The target is a transglutaminase-like domain-containing protein from Methylococcaceae.

Target sequence: MKILALSGSLRAVSINSAVLRVVKQLAPASIEVGLFSGLGDLPLYNPDLENAPPAVALQLRNEVASADALLIASPEYAHGVTGTIKNALDWLVAFEGFVDKPVVVLNASPRAHHADAALRETLVTMSATLIEVASIALPLPSANIGGAELLAMPEIVSLLTGVLTKIQRRVKLLPDMKSFLGCSVYIDSQHPAIVAQAAKLAEGCADEEAIAKRCFEFVRDEIKHSWDYRLNPVTCKASEVLIHGTGYCYAKSHLLAALLRANGIPAALCYQRLTLDGDQPPYCLHGLNAVYLPQHGWYRIDARGNKPGVNADFCPPLEKLAFPIVNSFEQDLPDIHAEPLTAVIKALTEHQTVEQVYQNLPDVAATEQ

Starting minibinder sequence: SARADLVFNFILDPEMVAEYTREDLIVVLRQRIFIVRRRMRRRGSNLVLERQLERLEEYLAEVEA

Backbone model:
């Protein structure tokens, strides 16, 4: 787990910076705490700079995006937040990487409540997830305490260790939705053809569930399964599947994930391990999706394509997949993935014809990549 | 430019946006506005989403002009 620590003070001897350094020293091996060193180098936020942001602003944005949580300690200047911390937040005001970011505010001066309250309100208004239970005021006897003195105070060490534990517990309970909304090589959700199709499918829909149903039905019904119809070329990227109108179950699941993500709906890849014939080896993967629905959470959908004996549907909360698990040799693989399995990508990119794919279907038991 | 601002705020993918025509950018900007407006309805007042919407609408107007 990564925590990015931000001090609202530029003073070398600030109690706020000292508290954050002590948190870094107290962090267990499972928690990496980094103190951002460049806040003093941030120019005043100016939207004209967005065309070519300074390197330090890009560094702040990258470190915020990669962090699992932010930890902020800032002094109170004239009953307000410091210019340093407010300017840093201004650089994050439209930043997608800050949306839903878990944040903790530490108050090293319990009598300084104006800045603490303003900072908490600003963070919540900016769509941060404020971890209230970890956002505490520290009972410090003065502002002239350094890190060595803090480490010698058992009550303070206990409180800061508790802050780290509460952050870790809260972050483990928060789903990482951003990895399931992304654009990537095979799930190229920002490709113009994908975006245009996703927009058409969303027209007239009242909510995310209606959009997801339309995306599912489009892929299930309008994109031909390449083995069922003996169609080439072999497709892999979501945009290729859309353009050619055909793909294997894996490729169709890439298109469905891309269409859902292009509508701002979290979408994952998931798999079943099936027997090719009967109830014994050999095995292969079957590819399908999970979609996150506000009313149902993660819900599995299978847009492979219907035919006699295959009747997949969108009917949350009930699952209706193409291939129910019917024997002890077959299984639903429990993980959901943001990206396709390496074995799937190899099967779809290293073969030239759908017949070759059929003869070389991927399996995880031989390789787990 | 509109492309640069949206890339540096992690709204648009840098490799994809490099290949957009003007018409592609209009389609993508309209879809991002739709997504942001839907998120705002679910969350209510939200400074980050309000700022994203403002920038997206400004850039769409600039591109369509």
């Amino acid at each position: 787990m990564k925590i990015l620590a931000l001090s609202g003070s530029l003073r070398a001897v600030s109690i706020n910076s000292a508290v954050l350094r002590v948190v870094k020293q107290l962090a267990p091996a499972s928690i990496e705490v980094g103190l951002f060193s460049g806040l003093g180098d941030l120019p005043l936020y100016n939207p004209d700079l967005e065309n070519a942001p300074p390197a330090v602003a890009l560094q702040l944005r990258n470190e915020v995006a990669s962090a699992d949580a932010l930890l902020i300690a800032s002094p109170e200047y004239a009953h307000g937040v410091t210019g340093t911390i407010k300017n840093a937040l201004d650089w994050l005001v439209a930043f997608e990487g800050f949306v839903d970011k878990p944040v903790v505010v530490l108050n090293a001066s319990p009598r300084a409540h104006h800045a603490d309250a303003a900072l908490r309100e600003t963070l919540v208004t900016m769509s941060a997830t404020l971890i209230e239970v970890a956002s505490i005021a520290l009972p410090l006897p003065s502002a002239n305490i350094g890190g060595a003195e803090l480490l010698a105070m058992p009550e303070i060490v206990s409180l800061l260790t508790g802050v780290l534990t509460k952050i870790q517990r809260r972050v483990k309970l928060l789903p990482d939705m951003k990895s399931f909304l992304g654009c990537s090589v095979y799930i190229d959700s920002q490709h113009p053809a994908i975006v245009a199709q996703a927009a058409k499918l969303a027209e007239g829909c009242a909510d995310e569930e209606a959009i997801a149903k339309r995306c599912f039905e489009f892929v299930r019904d309008e994109i031909k399964h390449s083995w069922d119809y003996r169609l080439n070329p072999v497709t892999c990227k979501a945009s290729e599947v859309l353009i050619h109108g055909t793909g294997y179950c894996y490729a169709k699941s890439h298109l469905l994930a891309a269409l859902l993500r292009a509508n701002g709906i979290p979408a994952a890849l998931c798999y079943q391990r099936l027997t090719l014939d009967g109830d014994q080896p050999p095995y292969c993967l079957h590819g399908l999706n999970a979609v996150y629905l506000p009313q149902h959470g993660w819900y599995r959908i299978d847009a492979r394509g219907n035919k006699p004996g295959v009747n997949a549907d969108f009917c949350p909360p009930l699952e209706k997949l193409a291939f129910p698990i019917v024997n002890s040799f077959e299984q639903d693989l429990p993980d959901i993935h943001a990206e396709p399995l390496t074995a799937v990508i190899k099967a779809l990119t290293e073969h030239q014809t759908v017949e070759q794919v059929y003869q070389n279907l991927p399996d995880v038991a031989a390789t787990e990549q | 430019s509109a492309r640069a601002d949206l890339v540096f705020n992690f709204i648009l993918d840098p490799e994809m946006v490099a290949e957009y025509t003007r018409e592609d950018l209009i389609v993508v900007l309209r879809q991002r506005i739709f997504i942001v407006r839907r998120r705002m309805r679910r969350r209510g007042s939200n400074l980050v989403l309000e700022r994203q919407l403002e920038r997206l609408e400004e850039y769409l107007a600039e591109v369509e002009a």

All structures and changes in binding described here were predicted by a computational model, and none was measured.

## Candidate 1: Asn9 and Gln31

The first candidate combined N9H and Q31F, and its predicted binding was greatly reduced relative to the starting design, which remained the baseline. The model could not place it reliably on the target.

In the baseline, Asn9 in the binder's first helix hydrogen-bonded to the target's Glu50, touched Ala94 and Phe95, and made a backbone-to-backbone bond with Glu96. Gln31, in the third helix, lay against the target's Val195 and Ala199 while hydrogen-bonding to Asn263 and the backbone of Ala262. Histidine would change the geometry of the first site, and phenylalanine would bring bulk without any polar group to the second. Either mutation could have been responsible.

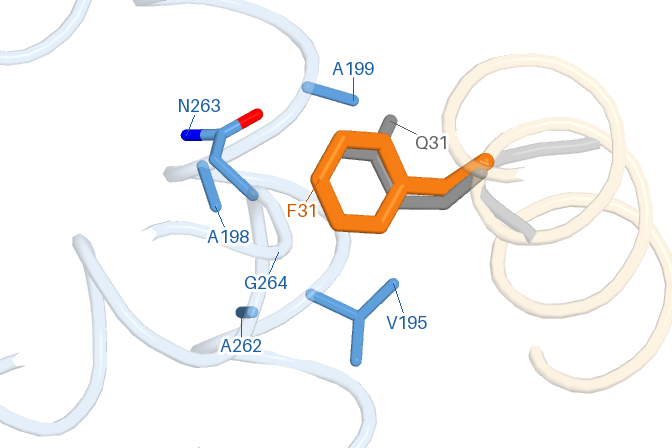
Q31F laid onto the earlier design's pose near Val195, Ala199, Ala262 and Asn263, with the old side chain in gray, the new one in orange and target residues in blue. Here and below, any dashes link polar atoms that lie close in one sampled model; the text counts only contacts that most of the models share.

## Candidate 2: Asp24

With D24M alone, predicted affinity decreased sharply, and again no dependable binding arrangement emerged. The baseline was kept.

Asp24, early in the binder's third helix, had touched only the target's Pro192. Methionine might seem a natural partner for a proline ring, so that contact did not explain the loss. Perhaps the site needed a short side chain, or the aspartate helped stabilize the start of its own helix.

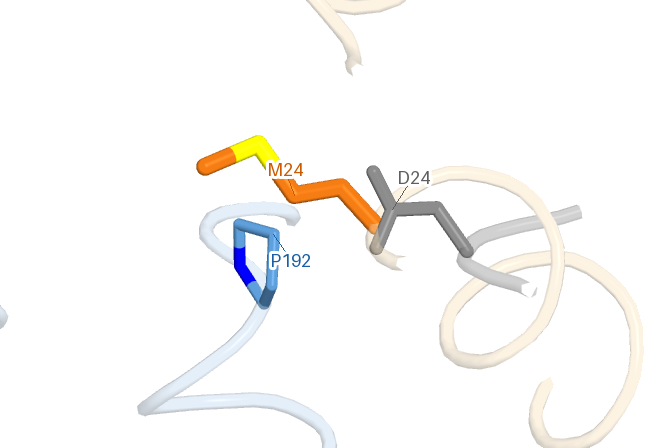
D24M beside the target's Pro192.

## Candidate 3: Asp13

D13E greatly improved predicted binding, and this candidate became the baseline.

Position 13 lay in the loop after the binder's first helix. Glutamate kept the charge, added a methylene group and made the same contacts as aspartate, resting against the target's Cys183 and bonding through its backbone to Gln190. The differences appeared nearby. The binder's Ile11 now reached the target's Phe95, Leu12 reached Gln190, and Asp5 no longer sat close to the like-charged Glu50. Meanwhile, the binder's Asn9 and Phe10 lost touch with the target's Phe95 and Ala65, respectively. The gain may therefore have come from the way the whole segment settled.

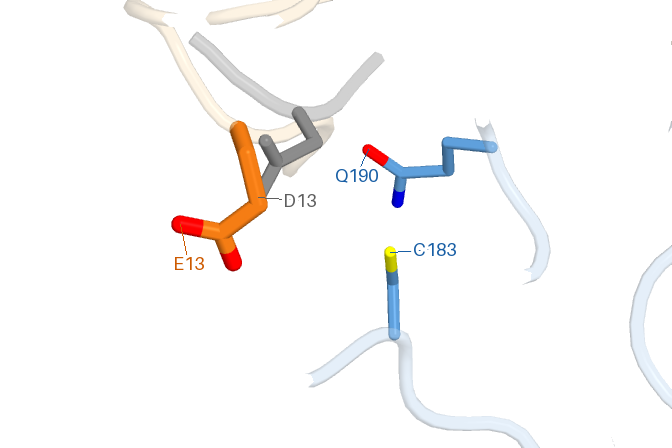
D13E with the target's Cys183 and Gln190.

## Candidate 4: Gln31

Shortening a single side chain with Q31N caused a large decrease in predicted affinity. The complex could not be modelled with confidence, and the baseline stood.

Asparagine offers the same amide as glutamine on a stem one carbon shorter. The binder's Gln31 had stretched along the target's Val195 and Ala199 to bond with Ala262 and Asn263, and asparagine probably could not span that distance. Together with the earlier phenylalanine variant, this suggested that the site needed both a polar tip and the right reach.

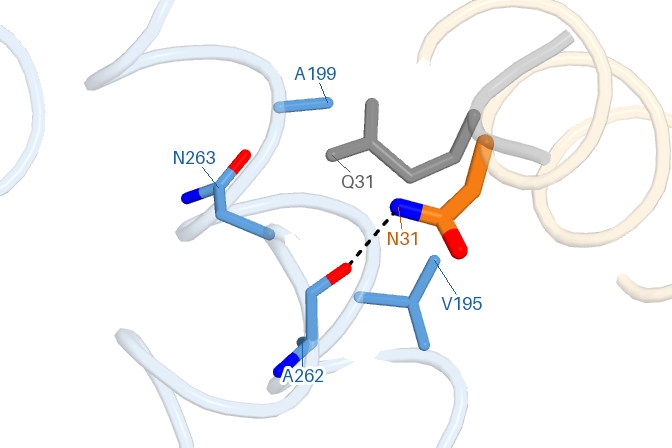
Q31N among the target's Val195, Ala199, Ala262 and Asn263.

## Candidate 5: Ile35, Val48 and Gln52

I35V, V48Y and Q52M together left predicted binding much reduced, and none was carried forward.

In the binder's third helix, Val35 preserved isoleucine's contact with the target's Asn263. In the fourth helix, Tyr48 gave up valine's contact with the target's Met126 and lay against Ala94, Glu96 and Val99 instead. Gln52 had hydrogen-bonded to the target's Glu96 and the backbone of Ala94, whereas Met52 found no lasting partner. Farther away, the binder's first helix and N-terminus lost their hold on the target's Asn51 and Pro53. The bulky tyrosine may have shifted the binder, but its effect could not be separated from those of the other mutations.

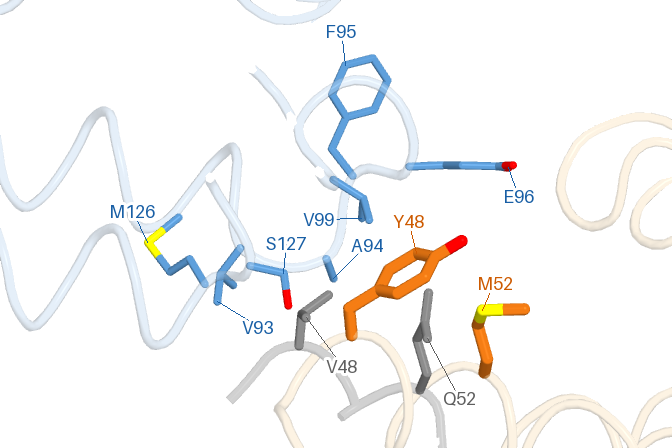
V48Y and Q52M near the target's Ala94, Glu96, Val99 and Met126.

## Candidate 6: Asn46 and Val48

Predicted affinity increased with N46S and V48T, and both mutations joined the baseline.

Ser46, in the loop before the binder's fourth helix, retained asparagine's hydrogen bond to the target's Ser127. Threonine at position 48 has nearly the shape of valine, with a hydroxyl in place of one methyl group. It kept the contact with the target's Met126, added one with Val93, and hydrogen-bonded to the backbones of both. That made T48 the likelier source of the gain, although the mutations were not tested apart. The binder's Asp5 also returned to the vicinity of the target's Glu50, so that proximity of like charges did not prevent an improvement.

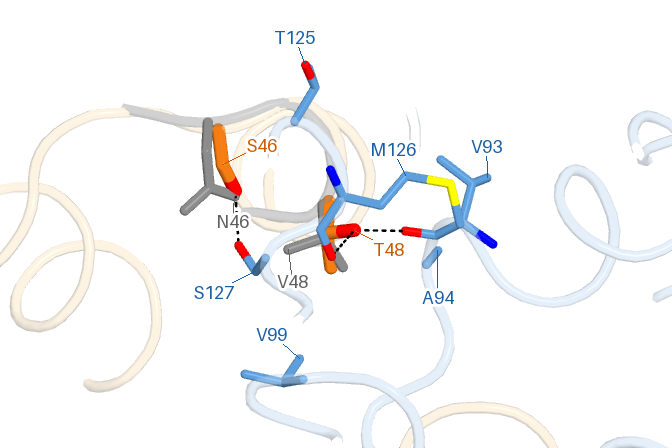
V48T and N46S near the target's Val93, Met126 and Ser127.

## Candidate 7: Arg43

R43Q left predicted binding essentially unchanged, so the baseline retained its arginine.

Arg43, at the end of the binder's third helix, had formed a salt bridge with the target's Asp100, which glutamine only grazed. Elsewhere, the binder's Arg51 gained contact with the target's Val93. The salt bridge appeared dispensable, perhaps because water competes well for charged groups at the edge of an interface.

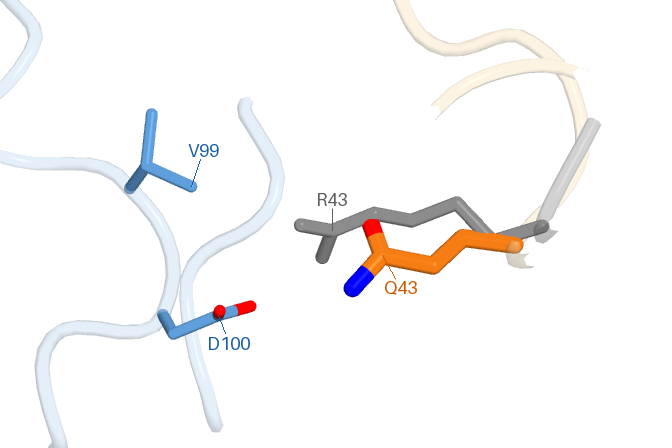
R43Q beside the target's Val99 and Asp100.

## Candidate 8: Ser1, Phe8 and Arg43

The combination of S1T, F8L and R43L reduced predicted binding and was set aside.

Phe8, in the binder's first helix, had spanned the target's Pro53 and Leu58, but the smaller leucine reached only Pro53. At the N-terminus, Thr1 lost serine's backbone bond to the target's Asn51, and the binder's Ala4 came away from that residue too. Leu43 made no persistent contact. Since removing the Arg43 salt bridge had cost little before, loosening around the first helix seemed the more plausible cause.

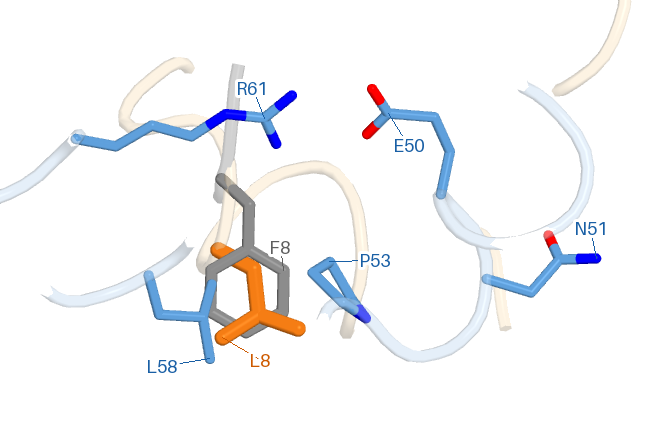
F8L near the target's Asn51, Pro53 and Leu58.

## Candidate 9: Arg38

R38N produced a steep decrease in predicted affinity, and the baseline stayed as it was.

Arg38, in the binder's third helix, had done several jobs. It lay against the target's Glu208 and Ile211, formed a salt bridge with Glu208, and hydrogen-bonded to the backbone of Asn263. The short, neutral asparagine sustained none of this. The contrast with Arg43 suggested that an arginine mattered more when its salt bridge came with close side-chain contact and a bond to the target's backbone.

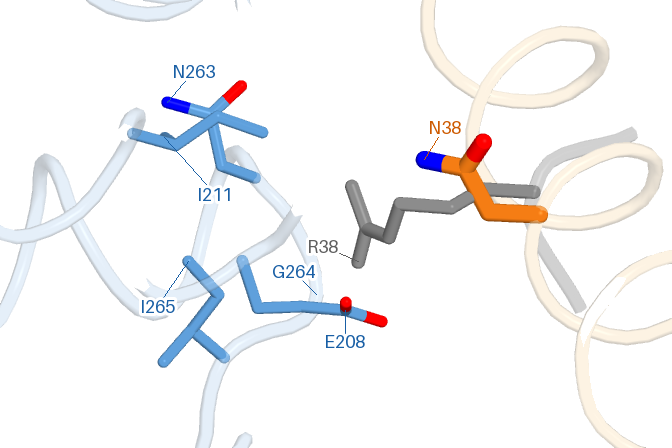
R38N with the target's Glu208, Ile211 and Asn263.

## Candidate 10: Ile11, Arg43 and Thr48

After I11N, R43H and T48S, predicted binding was about the same, and the mutations were not adopted.

Asn11, in the binder's first loop, still touched the target's Phe95 but no longer Glu96. His43 replaced the salt bridge to the target's Asp100 with a hydrogen bond. Ser48 lost threonine's side-chain contact with the target's Val93 yet kept the hydrogen bonds to the Val93 and Met126 backbones, consistent with the hydroxyl being the useful feature.

Other contacts were traded. The binder's Arg39 lost its salt bridge and Gln52 its hydrogen bonds, while the binder's Asn9, Phe10 and Arg39 picked up the target's Arg61, Glu96 and Val99, respectively. These gains and losses may have offset one another.

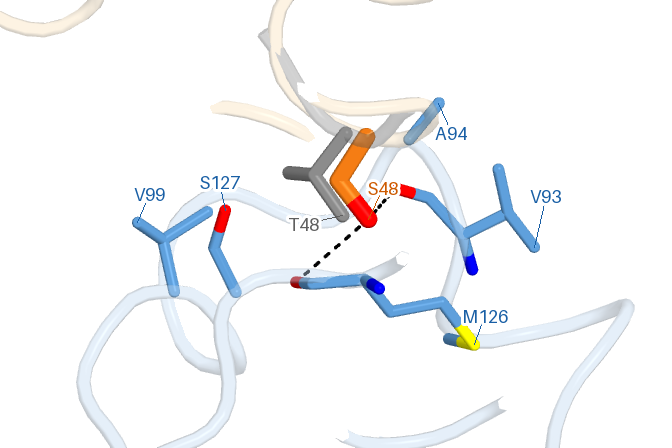
T48S near the target's Val93 and Met126.

## Candidate 11: Arg38, Arg39 and Arg51

Replacing three arginines through R38L, R39H and R51W greatly reduced predicted binding. No reliable complex was obtained, and the baseline was retained.

Leucine could not supply the bonds that the binder's Arg38 had made to the target's Glu208 and Asn263. Histidine, shorter and mostly neutral, was a poor stand-in for neighbouring Arg39 opposite the target's Glu96. Tryptophan put a large ring where Arg51, in the fourth helix, had touched the target's Ala94. Given R38N, losing Arg38 might have been enough, so this candidate said little about the other positions.

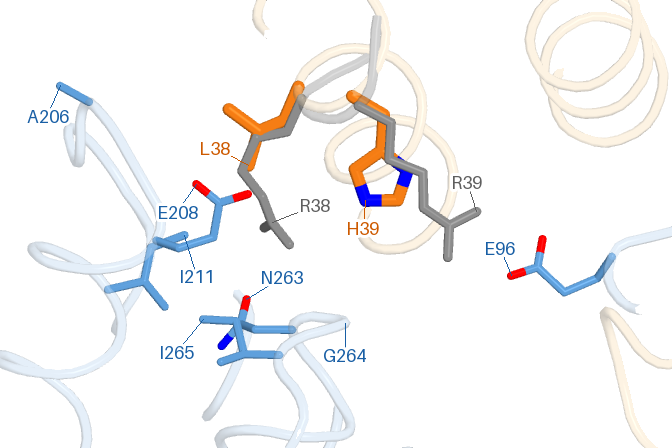
R38L and R39H laid onto the earlier design's pose near the target's Glu96, Glu208, Ile211 and Asn263.

## Candidate 12: Ile11, Leu12 and Arg42

I11E, L12F and R42N increased predicted affinity, and all three entered the baseline.

In the binder's first loop, Glu11 kept the contact with the target's Phe95 and dropped the one with Glu96. Phe12 took over leucine's place against the target's Gln190, possibly offering it a broader surface. In the third helix, Asn42 hydrogen-bonded to the target's Glu208 where arginine had made a salt bridge.

The first helix also adjusted. The binder's Phe8 gained a backbone bond to the target's Arg61, Phe10 met Glu96, and Asp5 moved away from Glu50. A better-seated helix and loop could account for the gain, but no single mutation could be credited.

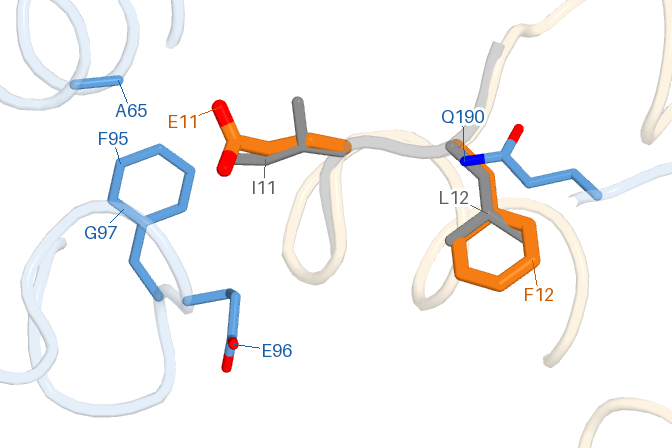
I11E and L12F near the target's Phe95, Glu96 and Gln190.

## Candidate 13: Met16, Asp24 and Arg55

Predicted binding was heavily reduced by M16V, D24E and R55F, which were discarded.

Met16, in the binder's second helix, had rested on the target's Gln190 and His191. Valine kept His191 but exchanged Gln190 for Cys183 and Asp188. Glu24 still touched the target's Pro192. In the fourth helix, Arg55 had hydrogen-bonded to the target's Tyr45 and paired with Glu50, whereas phenylalanine merely brushed Glu50.

The binder's N-terminal end shifted as well: Arg3 replaced Ser1 and Ala4 at the target's Asn51, and Phe8 left Pro53 and gained Gln190. Both this displacement and the lost polar bonds were plausible contributors.

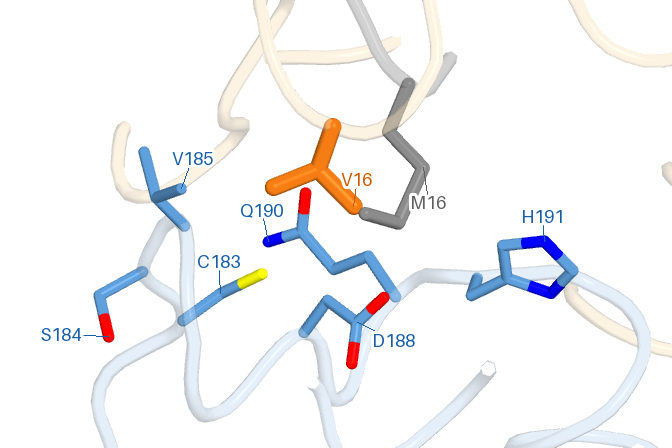
M16V near the target's Cys183, Asp188, Gln190 and His191, with the old binder laid onto the new pose.

## Candidate 14: Phe12, Ile35 and Arg39

With F12A, I35F and R39E, predicted affinity decreased markedly and the binder's position became uncertain. The baseline was unaltered.

Alanine removed the binder's ring from beside the target's Gln190. Phenylalanine at position 35 may have been too large for the place isoleucine had occupied against the target's Asn263 and Gly264. Glu39 reversed a charge that had paired with the target's Glu96, inviting repulsion. Each was a reasonable suspect, and none was isolated.

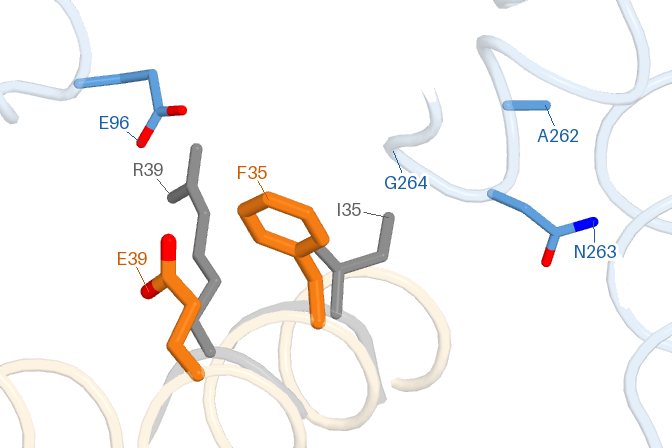
I35F and R39E laid onto the earlier design's pose near the target's Glu96, Asn263 and Gly264.

## Candidate 15: Met16 and Asp24

M16N paired with D24L gave a large reduction in predicted binding, without a trustworthy model of the complex. Neither was kept.

Asparagine, shorter and more polar than the binder's Met16, may have covered the target's Gln190 and His191 less well. Leucine at position 24 again offered a hydrophobic side chain to the target's Pro192, a change that had been costly on its own with methionine.

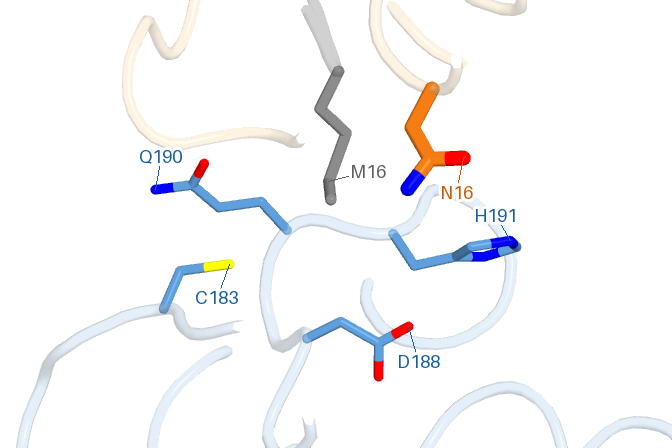
M16N laid onto the earlier design's pose near the target's Gln190 and His191.

## Candidate 16: Phe12, Asp24 and Arg43

For F12I, D24E and R43L, predicted affinity decreased substantially, leaving the baseline in place.

The binder's Ile12 and Glu24 maintained contact with the target's Gln190 and Pro192, respectively, while Leu43 lost the link to Asp100. The binder's Glu11 gained a backbone bond to Gln190, but Phe10 left the target's Glu96 and Arg55 lost both Tyr45 and Glu50.

The contacts at the mutated sites hardly explained so large a drop. This candidate shared both D24E and the loss of Arg55's bonds with candidate 13, hinting that one or both mattered.

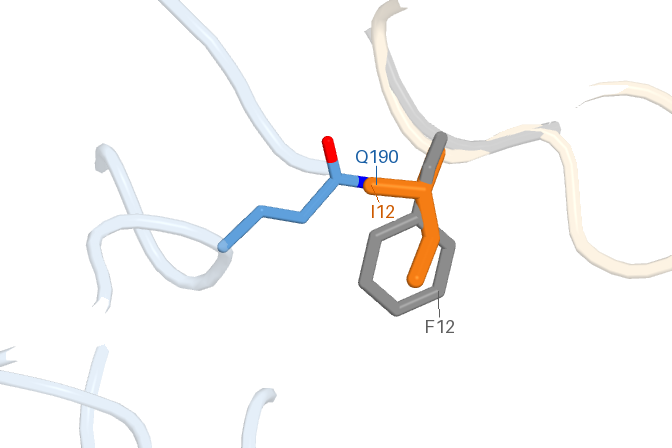
F12I beside the target's Gln190.

## Candidate 17: Phe12, Asp24 and Gln31

F12D, D24F and Q31N severely reduced predicted binding, and the model found no convincing placement. The baseline was kept.

Asp12 put a short, charged group where the binder's phenylalanine had lain against the target's Gln190, and Phe24 brought another larger side chain toward Pro192. Asn31 presumably fell short of the target's Ala262 and Asn263 again. Because Q31N alone had been so damaging, the other mutations could not be judged.

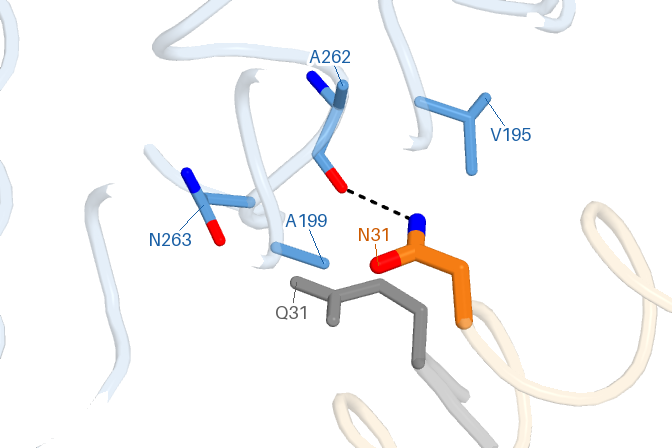
Q31N with the target's Val195, Ala199, Ala262 and Asn263.

## The best design and the target's preferences

Candidate 12 was the best overall. It carried I11E, L12F, D13E, R42N, N46S and V48T, and its predicted binding was greatly improved over the starting design, with a confidently modelled interface.

Final sequence: SARADLVFNFEFEPEMVAEYTREDLIVVLRQRIFIVRRRMRNRGSSLTLERQLERLEEYLAEVEA

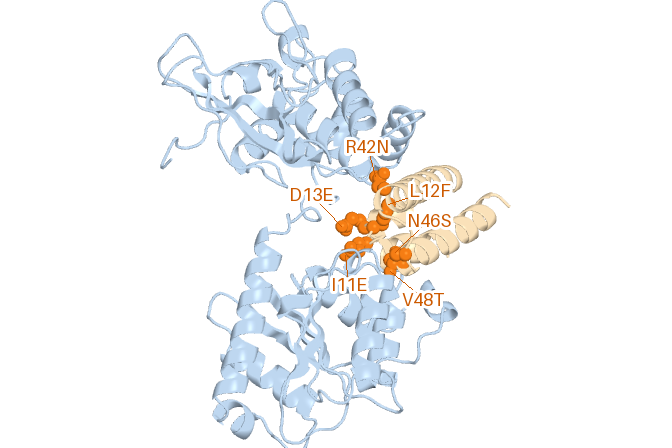
The final complex, with the target in pale blue, the binder in pale orange and the side chains that differ from the start as orange spheres.

The clearest preferences, each supported by a single mutation, lay in the binder's third helix and first loop. The predictions favored Gln31, with the reach to bond to the target's Ala262 and Asn263, and Arg38, long and positive against the target's Glu208 and Ile211. They also favored Asp24 beside the target's Pro192, where every larger replacement was part of a much poorer candidate, and glutamate over aspartate at binder position 13.

Evidence from combined mutations was less direct. It favored a small hydroxyl-bearing residue at binder position 48 for the target's Val93 and Met126 backbones, Phe8 across the target's Pro53 and Leu58, Phe12 and Met16 around its Gln190, and Arg55 facing its Tyr45 and Glu50. Binder positions 11, 42 and 46 accepted different polar residues, and position 43 did not appear to need its charge.

The predictions argued most strongly against shortening the binder's Gln31 or Arg38 and against putting a hydrophobic residue in place of Asp24. More tentatively, they disfavored bulky rings at positions 31, 35 and 48, and a negative charge at position 39, opposite the target's Glu96.